Interviewer: The target is a DUF3168 domain-containing protein from Betaproteobacteria: MADPLAWEMALTRAEFLRLLPVAVGDAPFRIDGDGIVSNGGPPPWRIRLEDRPPRAFGPVGIPVLAVTLEVDADGAARDAFIARFLLGYQRAGG

The starting binder is this nanobody: QVQLVESGGGLVQVGGSLRLSCVVSGSVSNILAMGWYRQAPGKRREMVADIDYGGGTEYAGSVKGRFTISRDNAKKTSYLQMNNVKPEDTGVYYCRLYAIIIYWGQGTQVTVSS

Folding the sequences together gives this model.
Amino acid sequence: MADPLAWEMALTRAEFLRLLPVAVGDAPFRIDGDGIVSNGGPPPWRIRLEDRPPRAFGPVGIPVLAVTLEVDADGAARDAFIARFLLGYQRAGG
Amino acid sequence: QVQLVESGGGLVQVGGSLRLSCVVSGSVSNILAMGWYRQAPGKRREMVADIDYGGGTEYAGSVKGRFTISRDNAKKTSYLQMNNVKPEDTGVYYCRLYAIIIYWGQGTQVTVSS
Repeated sequence: MADPLAWEMALTRAEFLRLLPVAVGDAPFRIDGDGIVSNGGPPPWRIRLEDRPPRAFGPVGIPVLAVTLEVDADGAARDAFIARFLLGYQRAGG
Repeated sequence: QVQLVESGGGLVQVGGSLRLSCVVSGSVSNILAMGWYRQAPGKRREMVADIDYGGGTEYAGSVKGRFTISRDNAKKTSYLQMNNVKPEDTGVYYCRLYAIIIYWGQGTQVTVSS
């Protein structure tokens, strides 16, 4: 099992989930509470979400979502998945 | 690759002033806000000041009236002006960038000596 990766994102849980299919290359997955698990591979992966207190800033807060990703792959296959995953969120913003 | 580089930390006498800078390098779009956090040894990292894209600011109560956050959008830089510093201001100061992915800098040490 490769080491998990973690980020915080300025997204609600709903926004994260809306973007997830593209970020994982349209691979099927299932949602189980705070966890999200791929339906197999390649590669198999798992995500855990944690809502954090939003950044309070006057009347408008910025959502903060903690995202942990585990990818059951090594080397180039792992790097390619992570790169696609991050690109899906870096580009899709909104 | 997005990086946050803090600078301006160092040793400062009680009652003195210090100015911290945080420069965002790399391609990043949709910057929502920038902020400064600090962490003293053995303590949790705490918010010091935040500034949003429209210039709205928020401060921790312990620094209000002494610290001022500002930014230069063209330079993608945030500044923290620390005036009338106190021993309890000692710690590592971290820049935080709120884009879709939230980024942290590596931190810059501020040490307030009596």

Designer: All structures and binding effects here are predicted by computation, not measured at the bench.

Interviewer: Numbering sequentially along each chain, the first round changes binder Asp50 to Glu, in CDR2. What happens?

Designer: The edit is predicted to be neutral. Either acid forms a salt bridge with target Arg55 and rests against Arg55 and Phe57. The extra methylene seems to fit without adding anything, so Asp50 stays.

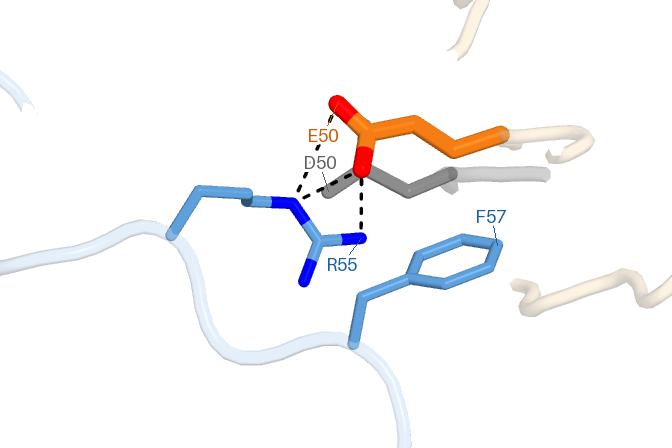
Binder Asp50 to Glu, with the old side chain gray, the new one orange, and target Arg55 and Phe57 blue. Each close-up shows one of several predicted models, with close polar atoms joined by dashes; some don't hold up in repeat predictions, and the text doesn't count them.

Interviewer: What about Ala33 to Thr, in the binder's CDR1?

Designer: Computed binding goes down. Both residues only graze target Ile62, so the contacts do not explain the loss. A larger, branched side chain may be awkward here, and we keep alanine.

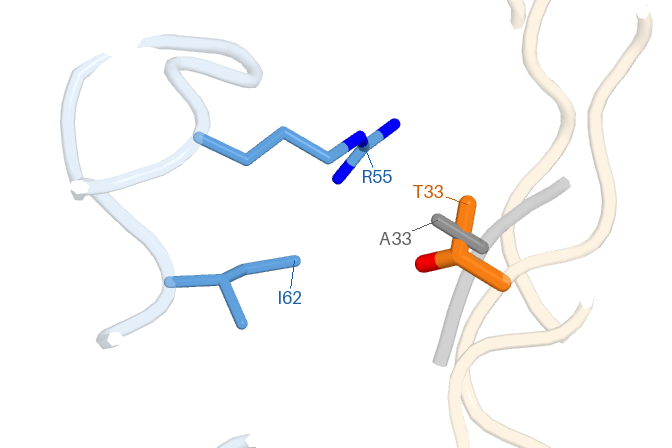
Binder Ala33 to Thr, with target Arg55 and Ile62.

Interviewer: This round pairs Ile100 to Met with Ile101 to Ser, in the binder's CDR3. How does it fare?

Designer: The predicted effect is strongly negative. Originally, Ile100 makes a backbone hydrogen bond with target Ala10 and lies against Leu11, Tyr89 and Gly93, while Ile101 meets target Gln90. The variant cannot be placed reliably on the target, so its contacts are unknown. Neither edit can be blamed alone, and both are dropped.

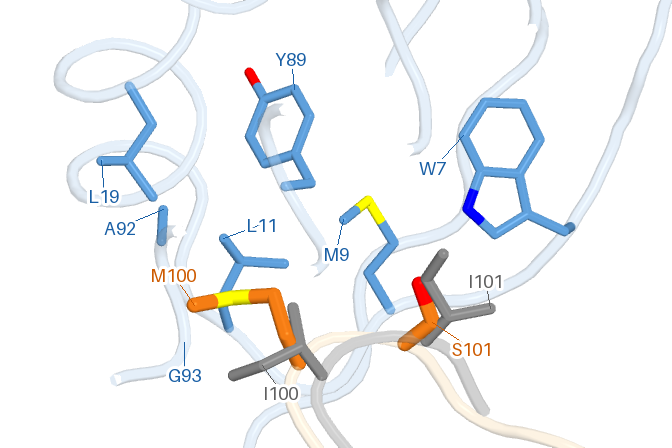
Binder Ile100 to Met and Ile101 to Ser, with target residues including Trp7, Met9, Leu11 and Tyr89.

Interviewer: And binder Asp52 to Phe, in CDR2?

Designer: Computed binding is about the same. The aspartate touches target Phe57, and the ring reaches Arg55 and Ile62 as well. However, binder Asp50 loses its contact with Phe57, so the gain and loss may cancel. Asp52 stays.

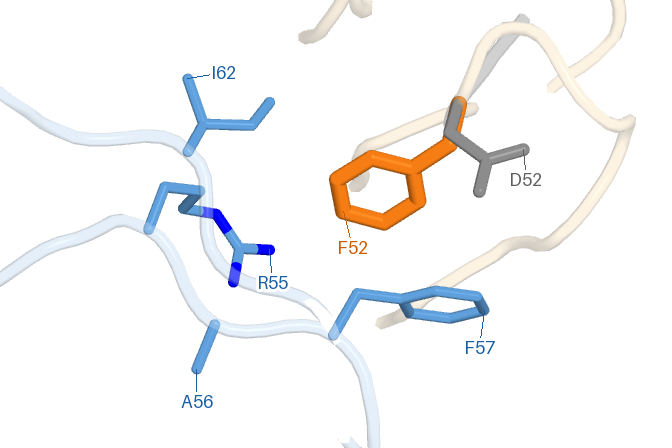
Binder Asp52 to Phe, with target Arg55, Ala56, Phe57 and Ile62.

Interviewer: What does binder Ile101 to Thr do?

Designer: It gives a poorer predicted binder. Isoleucine sits against target Gln90, whereas threonine only brushes Trp7, Glu8 and Met9. Threonine has the same branching but is smaller and more polar, which suggests that nonpolar bulk matters here. We keep isoleucine.

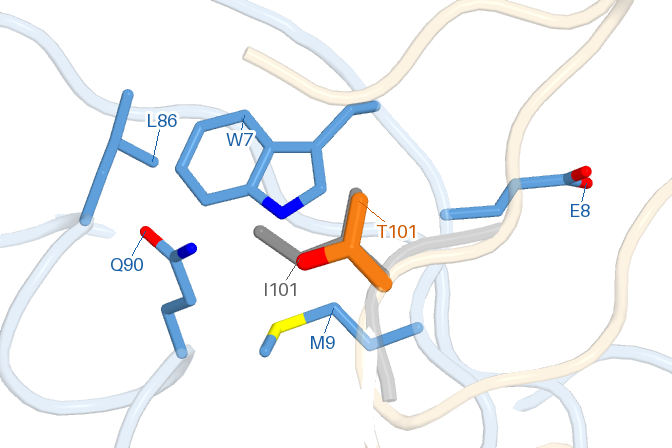
Binder Ile101 to Thr, with target Trp7, Glu8, Met9, Leu86 and Gln90.

Interviewer: Next along the binder's CDR3, what about Ile102 to Ser?

Designer: That is predicted to be deleterious. Ile102 makes a backbone hydrogen bond with target Glu8 and nestles against Glu8, Met9, Ala10 and Val64. Serine keeps only the bond and contact with Glu8, probably being too small and polar to cover the rest. Elsewhere, binder Ala33 gains contact with target Phe57, and binder Tyr98 loses target Ile62. The starting sequence remains the best design so far.

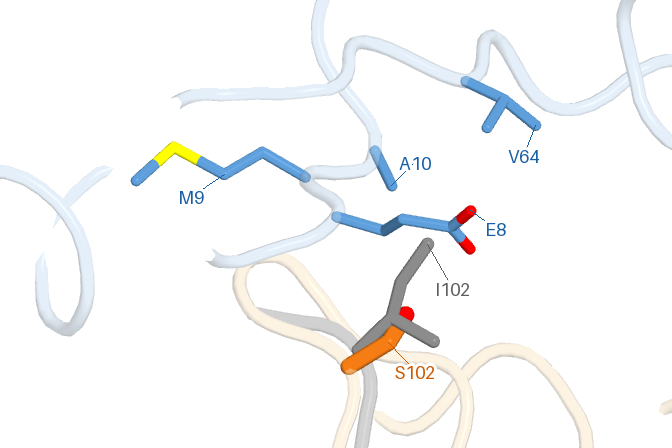
Binder Ile102 to Ser, with target Glu8, Met9, Ala10 and Val64.

Interviewer: Suppose the binder takes Asn30 to His, in CDR1, together with Ile101 to Lys?

Designer: Computed binding goes down sharply. Asn30 only skims target Gly93 and Ile101 rests on target Gln90, but the variant has no dependable bound arrangement to compare. A charge at 101 could be costly near hydrophobic target residues, though this pair does not isolate it. Neither edit is kept.

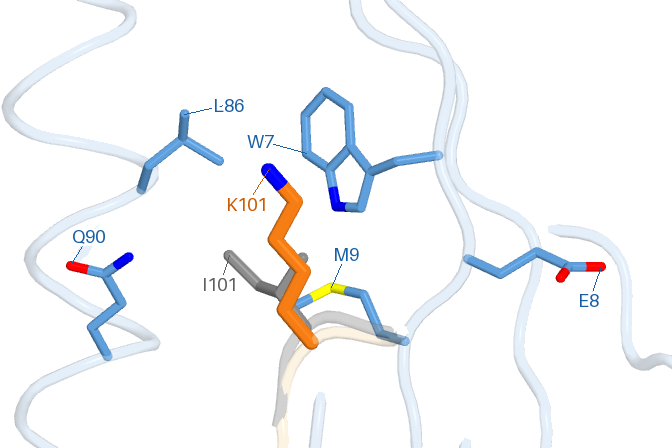
Binder Ile101 to Lys, with target Trp7, Glu8, Met9, Leu86 and Gln90.

Interviewer: How about binder Ser29 to Gly, in CDR1, with Ile100 to Thr?

Designer: The predicted effect is positive, and this becomes the best design so far. Ser29 has no consistent contact, while glycine lightly touches target Gln90. Thr100 retains the backbone hydrogen bond with target Ala10 and the contacts with Leu11 and Tyr89, giving up Gly93. Those contacts do not readily explain the gain. Glycine may let CDR1 relax, and threonine suits an extended backbone, but the credit belongs to the pair.

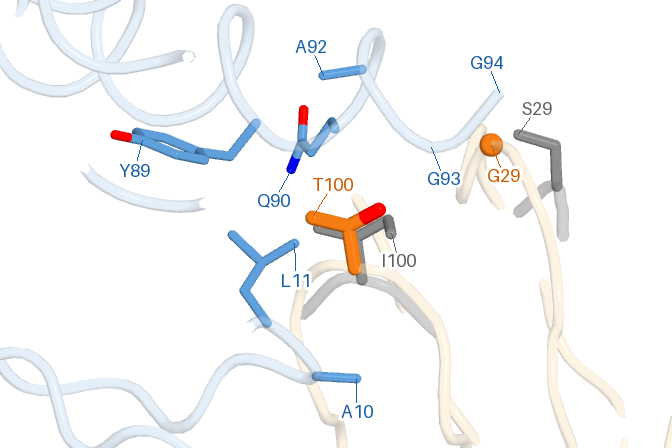
Binder Ser29 to Gly and Ile100 to Thr, with target residues including Ala10, Leu11, Tyr89 and Gln90.

Interviewer: On that binder, what comes of Asp52 to Leu with Ile101 to Gly?

Designer: It is a far poorer predicted binder. Beforehand, Asp52 touches target Phe57, and Ile101 now lies against target Met9, Tyr89 and Gln90. Afterwards, the binder's placement is too uncertain to describe. Glycine removes a hydrophobic side chain and loosens the backbone, a plausible cause, though leucine may contribute. Both edits are discarded.

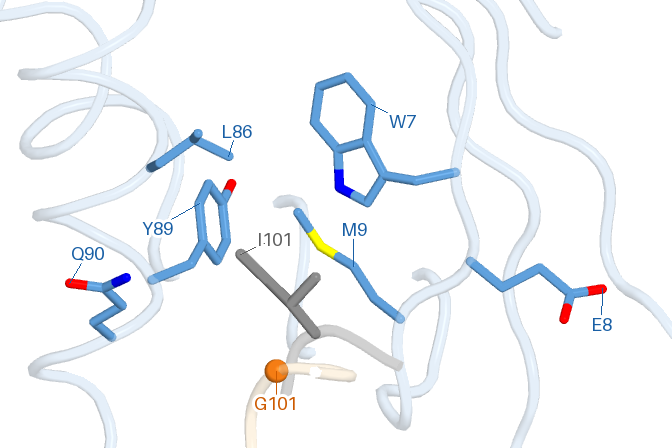
Binder Ile101 to Gly, with target residues including Met9, Tyr89 and Gln90.

Interviewer: What happens with binder Ile102 to Val?

Designer: The predicted effect is negative. Valine preserves the backbone hydrogen bond with target Glu8 and contact with Glu8 and Met9, but no longer reaches Ala10 or Val64. Binder Asn30 also loses contact with target Gly93. Being hydrophobic is apparently not enough without reach, so valine is not kept.

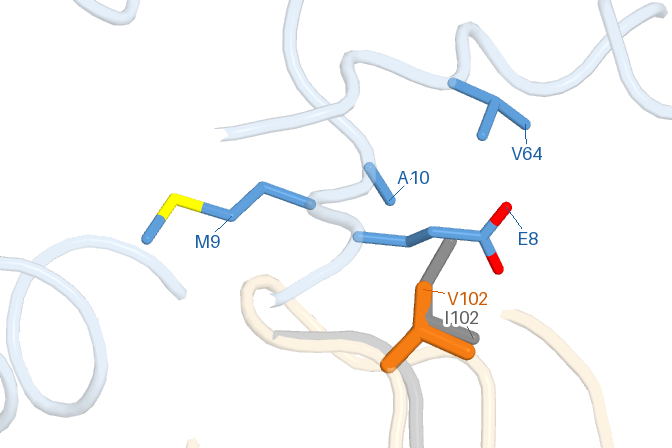
Binder Ile102 to Val, with target Glu8, Met9, Ala10 and Val64.

Interviewer: And binder Ile102 to Phe?

Designer: Computed binding goes up, making this the best design so far. Phenylalanine keeps the backbone bond and all of isoleucine's partners, and adds target Ile62. Around it, binder Ala33 and Tyr98 gain contact with target Phe57, and Tyr98 forms a hydrogen bond to target Arg55. In exchange, binder Asn30, Asp50 and Glu58 lose their packing against target Gly93, Arg55 and Phe57, respectively. Taken with serine and valine, this suggests the patch favors a large nonpolar side chain.

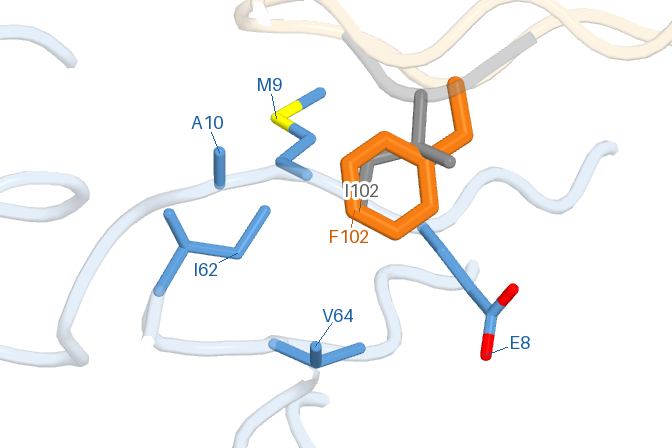
Binder Ile102 to Phe, with target Glu8, Met9, Ala10, Ile62 and Val64.

Interviewer: With Phe102 in place, how does binder Ile101 to Thr fare?

Designer: It is predicted to be strongly deleterious. Ile101 now sits among target Trp7, Met9, Leu86 and Tyr89, and threonine holds only Trp7. Binder Phe102 also loses target Met9, and binder Asp50 loses target Phe57. Isoleucine seems to fill a hydrophobic site between strand and helix that a small polar residue cannot, so it stays.

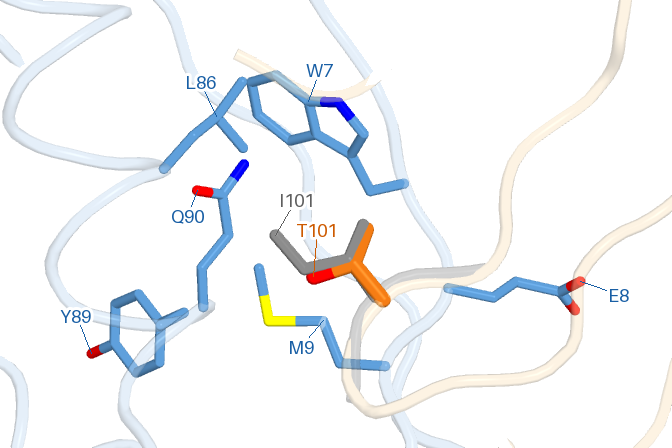
Binder Ile101 to Thr, with target residues including Trp7, Met9, Leu86 and Tyr89.

Interviewer: Back in the binder's CDR1, what does Leu32 to Ile do?

Designer: It is predicted to be beneficial and is carried forward. Leucine contacts target Ile62, while isoleucine contacts both Ile62 and Phe57. The two are equal in size, so moving the branch nearer the backbone probably gives a closer fit to this nonpolar pair.

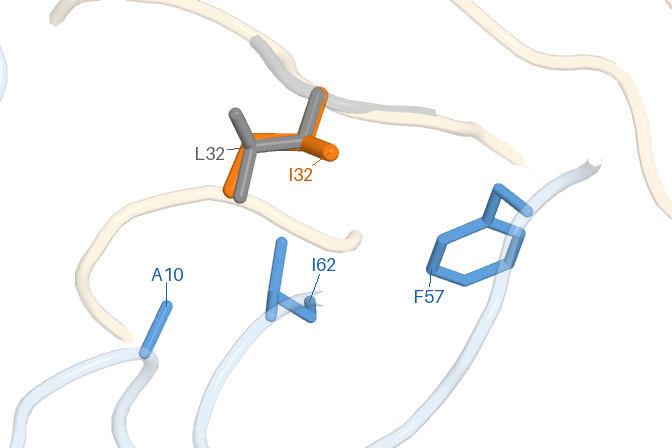
Binder Leu32 to Ile, with target Ala10, Phe57 and Ile62.

Interviewer: This round combines binder Gly29 to Ser and Phe102 to Ser. What is the result?

Designer: Computed binding drops steeply. Where Gly29 only brushes target Gln90, Ser29 forms a hydrogen bond to its backbone, and binder Thr100 regains target Gly93. But Ser102 keeps just the backbone bond and contact with target Glu8, surrendering Met9, Ala10, Ile62 and Val64. Binder Tyr98 also loses its hydrogen bond to target Arg55. The earlier serine at 102 makes the missing ring a likely cause, though this round cannot separate the edits. Both are dropped.

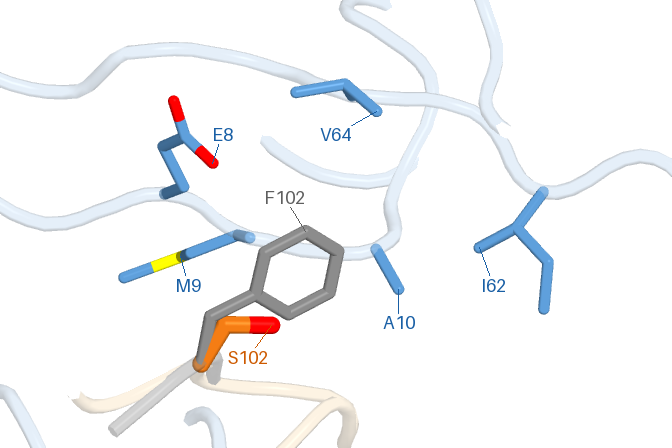
Binder Phe102 to Ser, with target Glu8, Met9, Ala10, Ile62 and Val64.

Interviewer: What about binder Ala33 to Val?

Designer: The variant is a poorer predicted binder. Valine touches target Phe57 as alanine does, but neighboring binder Ile32 loses its contact with that ring. Threonine and valine both branch near the backbone and both fare worse, which suggests there is little room here. Alanine stays.

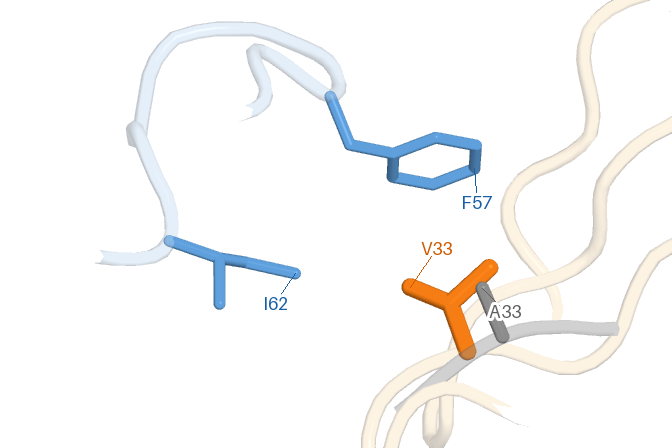
Binder Ala33 to Val, with target Phe57 and Ile62.

Interviewer: And binder Ile101 to Thr, now with Ile32 present?

Designer: The predicted effect is again strongly negative, so the edit is rejected. Threonine keeps target Trp7 and Met9 on the strand but loses Leu86 and Tyr89 on the helix. It appears to lack the nonpolar bulk to bridge them.

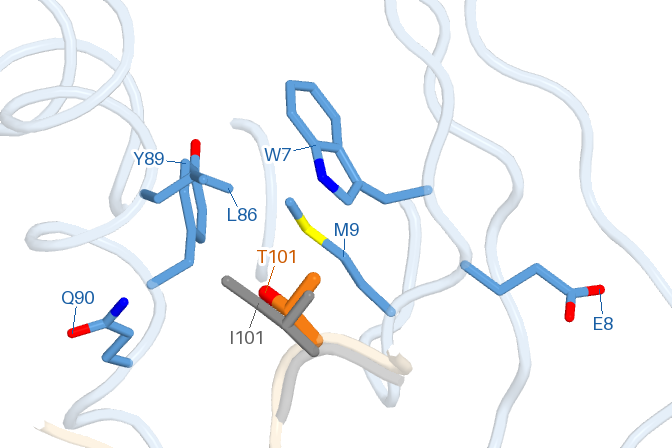
Binder Ile101 to Thr, with target Trp7, Glu8, Met9, Leu86, Tyr89 and Gln90.

Interviewer: Which design comes out best overall?

Designer: The one carrying Ser29 to Gly, Leu32 to Ile, Ile100 to Thr and Ile102 to Phe. It is a far better predicted binder than the start, with a confidently modelled interface. Its sequence is: QVQLVESGGGLVQVGGSLRLSCVVSGSVGNIIAMGWYRQAPGKRREMVADIDYGGGTEYAGSVKGRFTISRDNAKKTSYLQMNNVKPEDTGVYYCRLYATIFYWGQGTQVTVSS

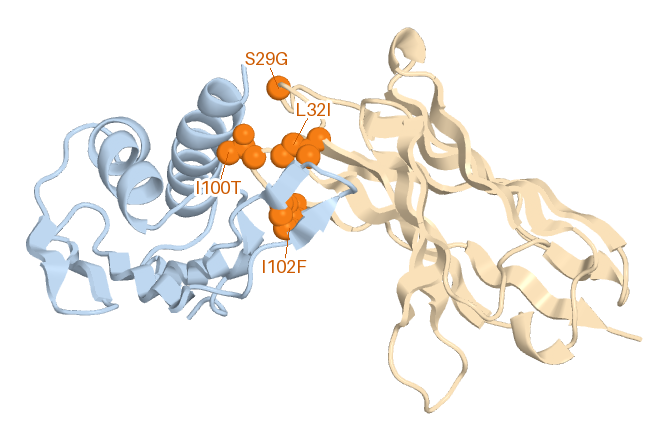
The final complex, with the target pale blue, the binder pale orange and side chains that differ from the start as orange spheres.

Interviewer: So what does this target want from a binder?

Designer: The predictions favor a CDR3 whose backbone pairs with target Ala10 and Glu8 through binder positions 100 and 102. Threonine serves at 100, though its gain is seen only together with Gly29. Position 101 favors isoleucine, spanning target Trp7, Met9, Leu86 and Tyr89. Position 102 favors a large hydrophobic residue, with phenylalanine reaching target Ile62 and Val64. In CDR1, Ile32 covers target Phe57 and Ile62, beside a small Ala33.

Polar contacts complete the modelled interface. Binder Asp50 and Arg96 form salt bridges with target Arg55 and Glu8, respectively. Binder Tyr37 and Tyr98 hydrogen bond to target Arg55, and binder Tyr103 to target Gln90. Of these binder positions only 50 is varied, and either acid serves.

The predictions argue against branched bulk at binder position 33, smaller or polar residues at 102, and giving up the nonpolar bulk at 101.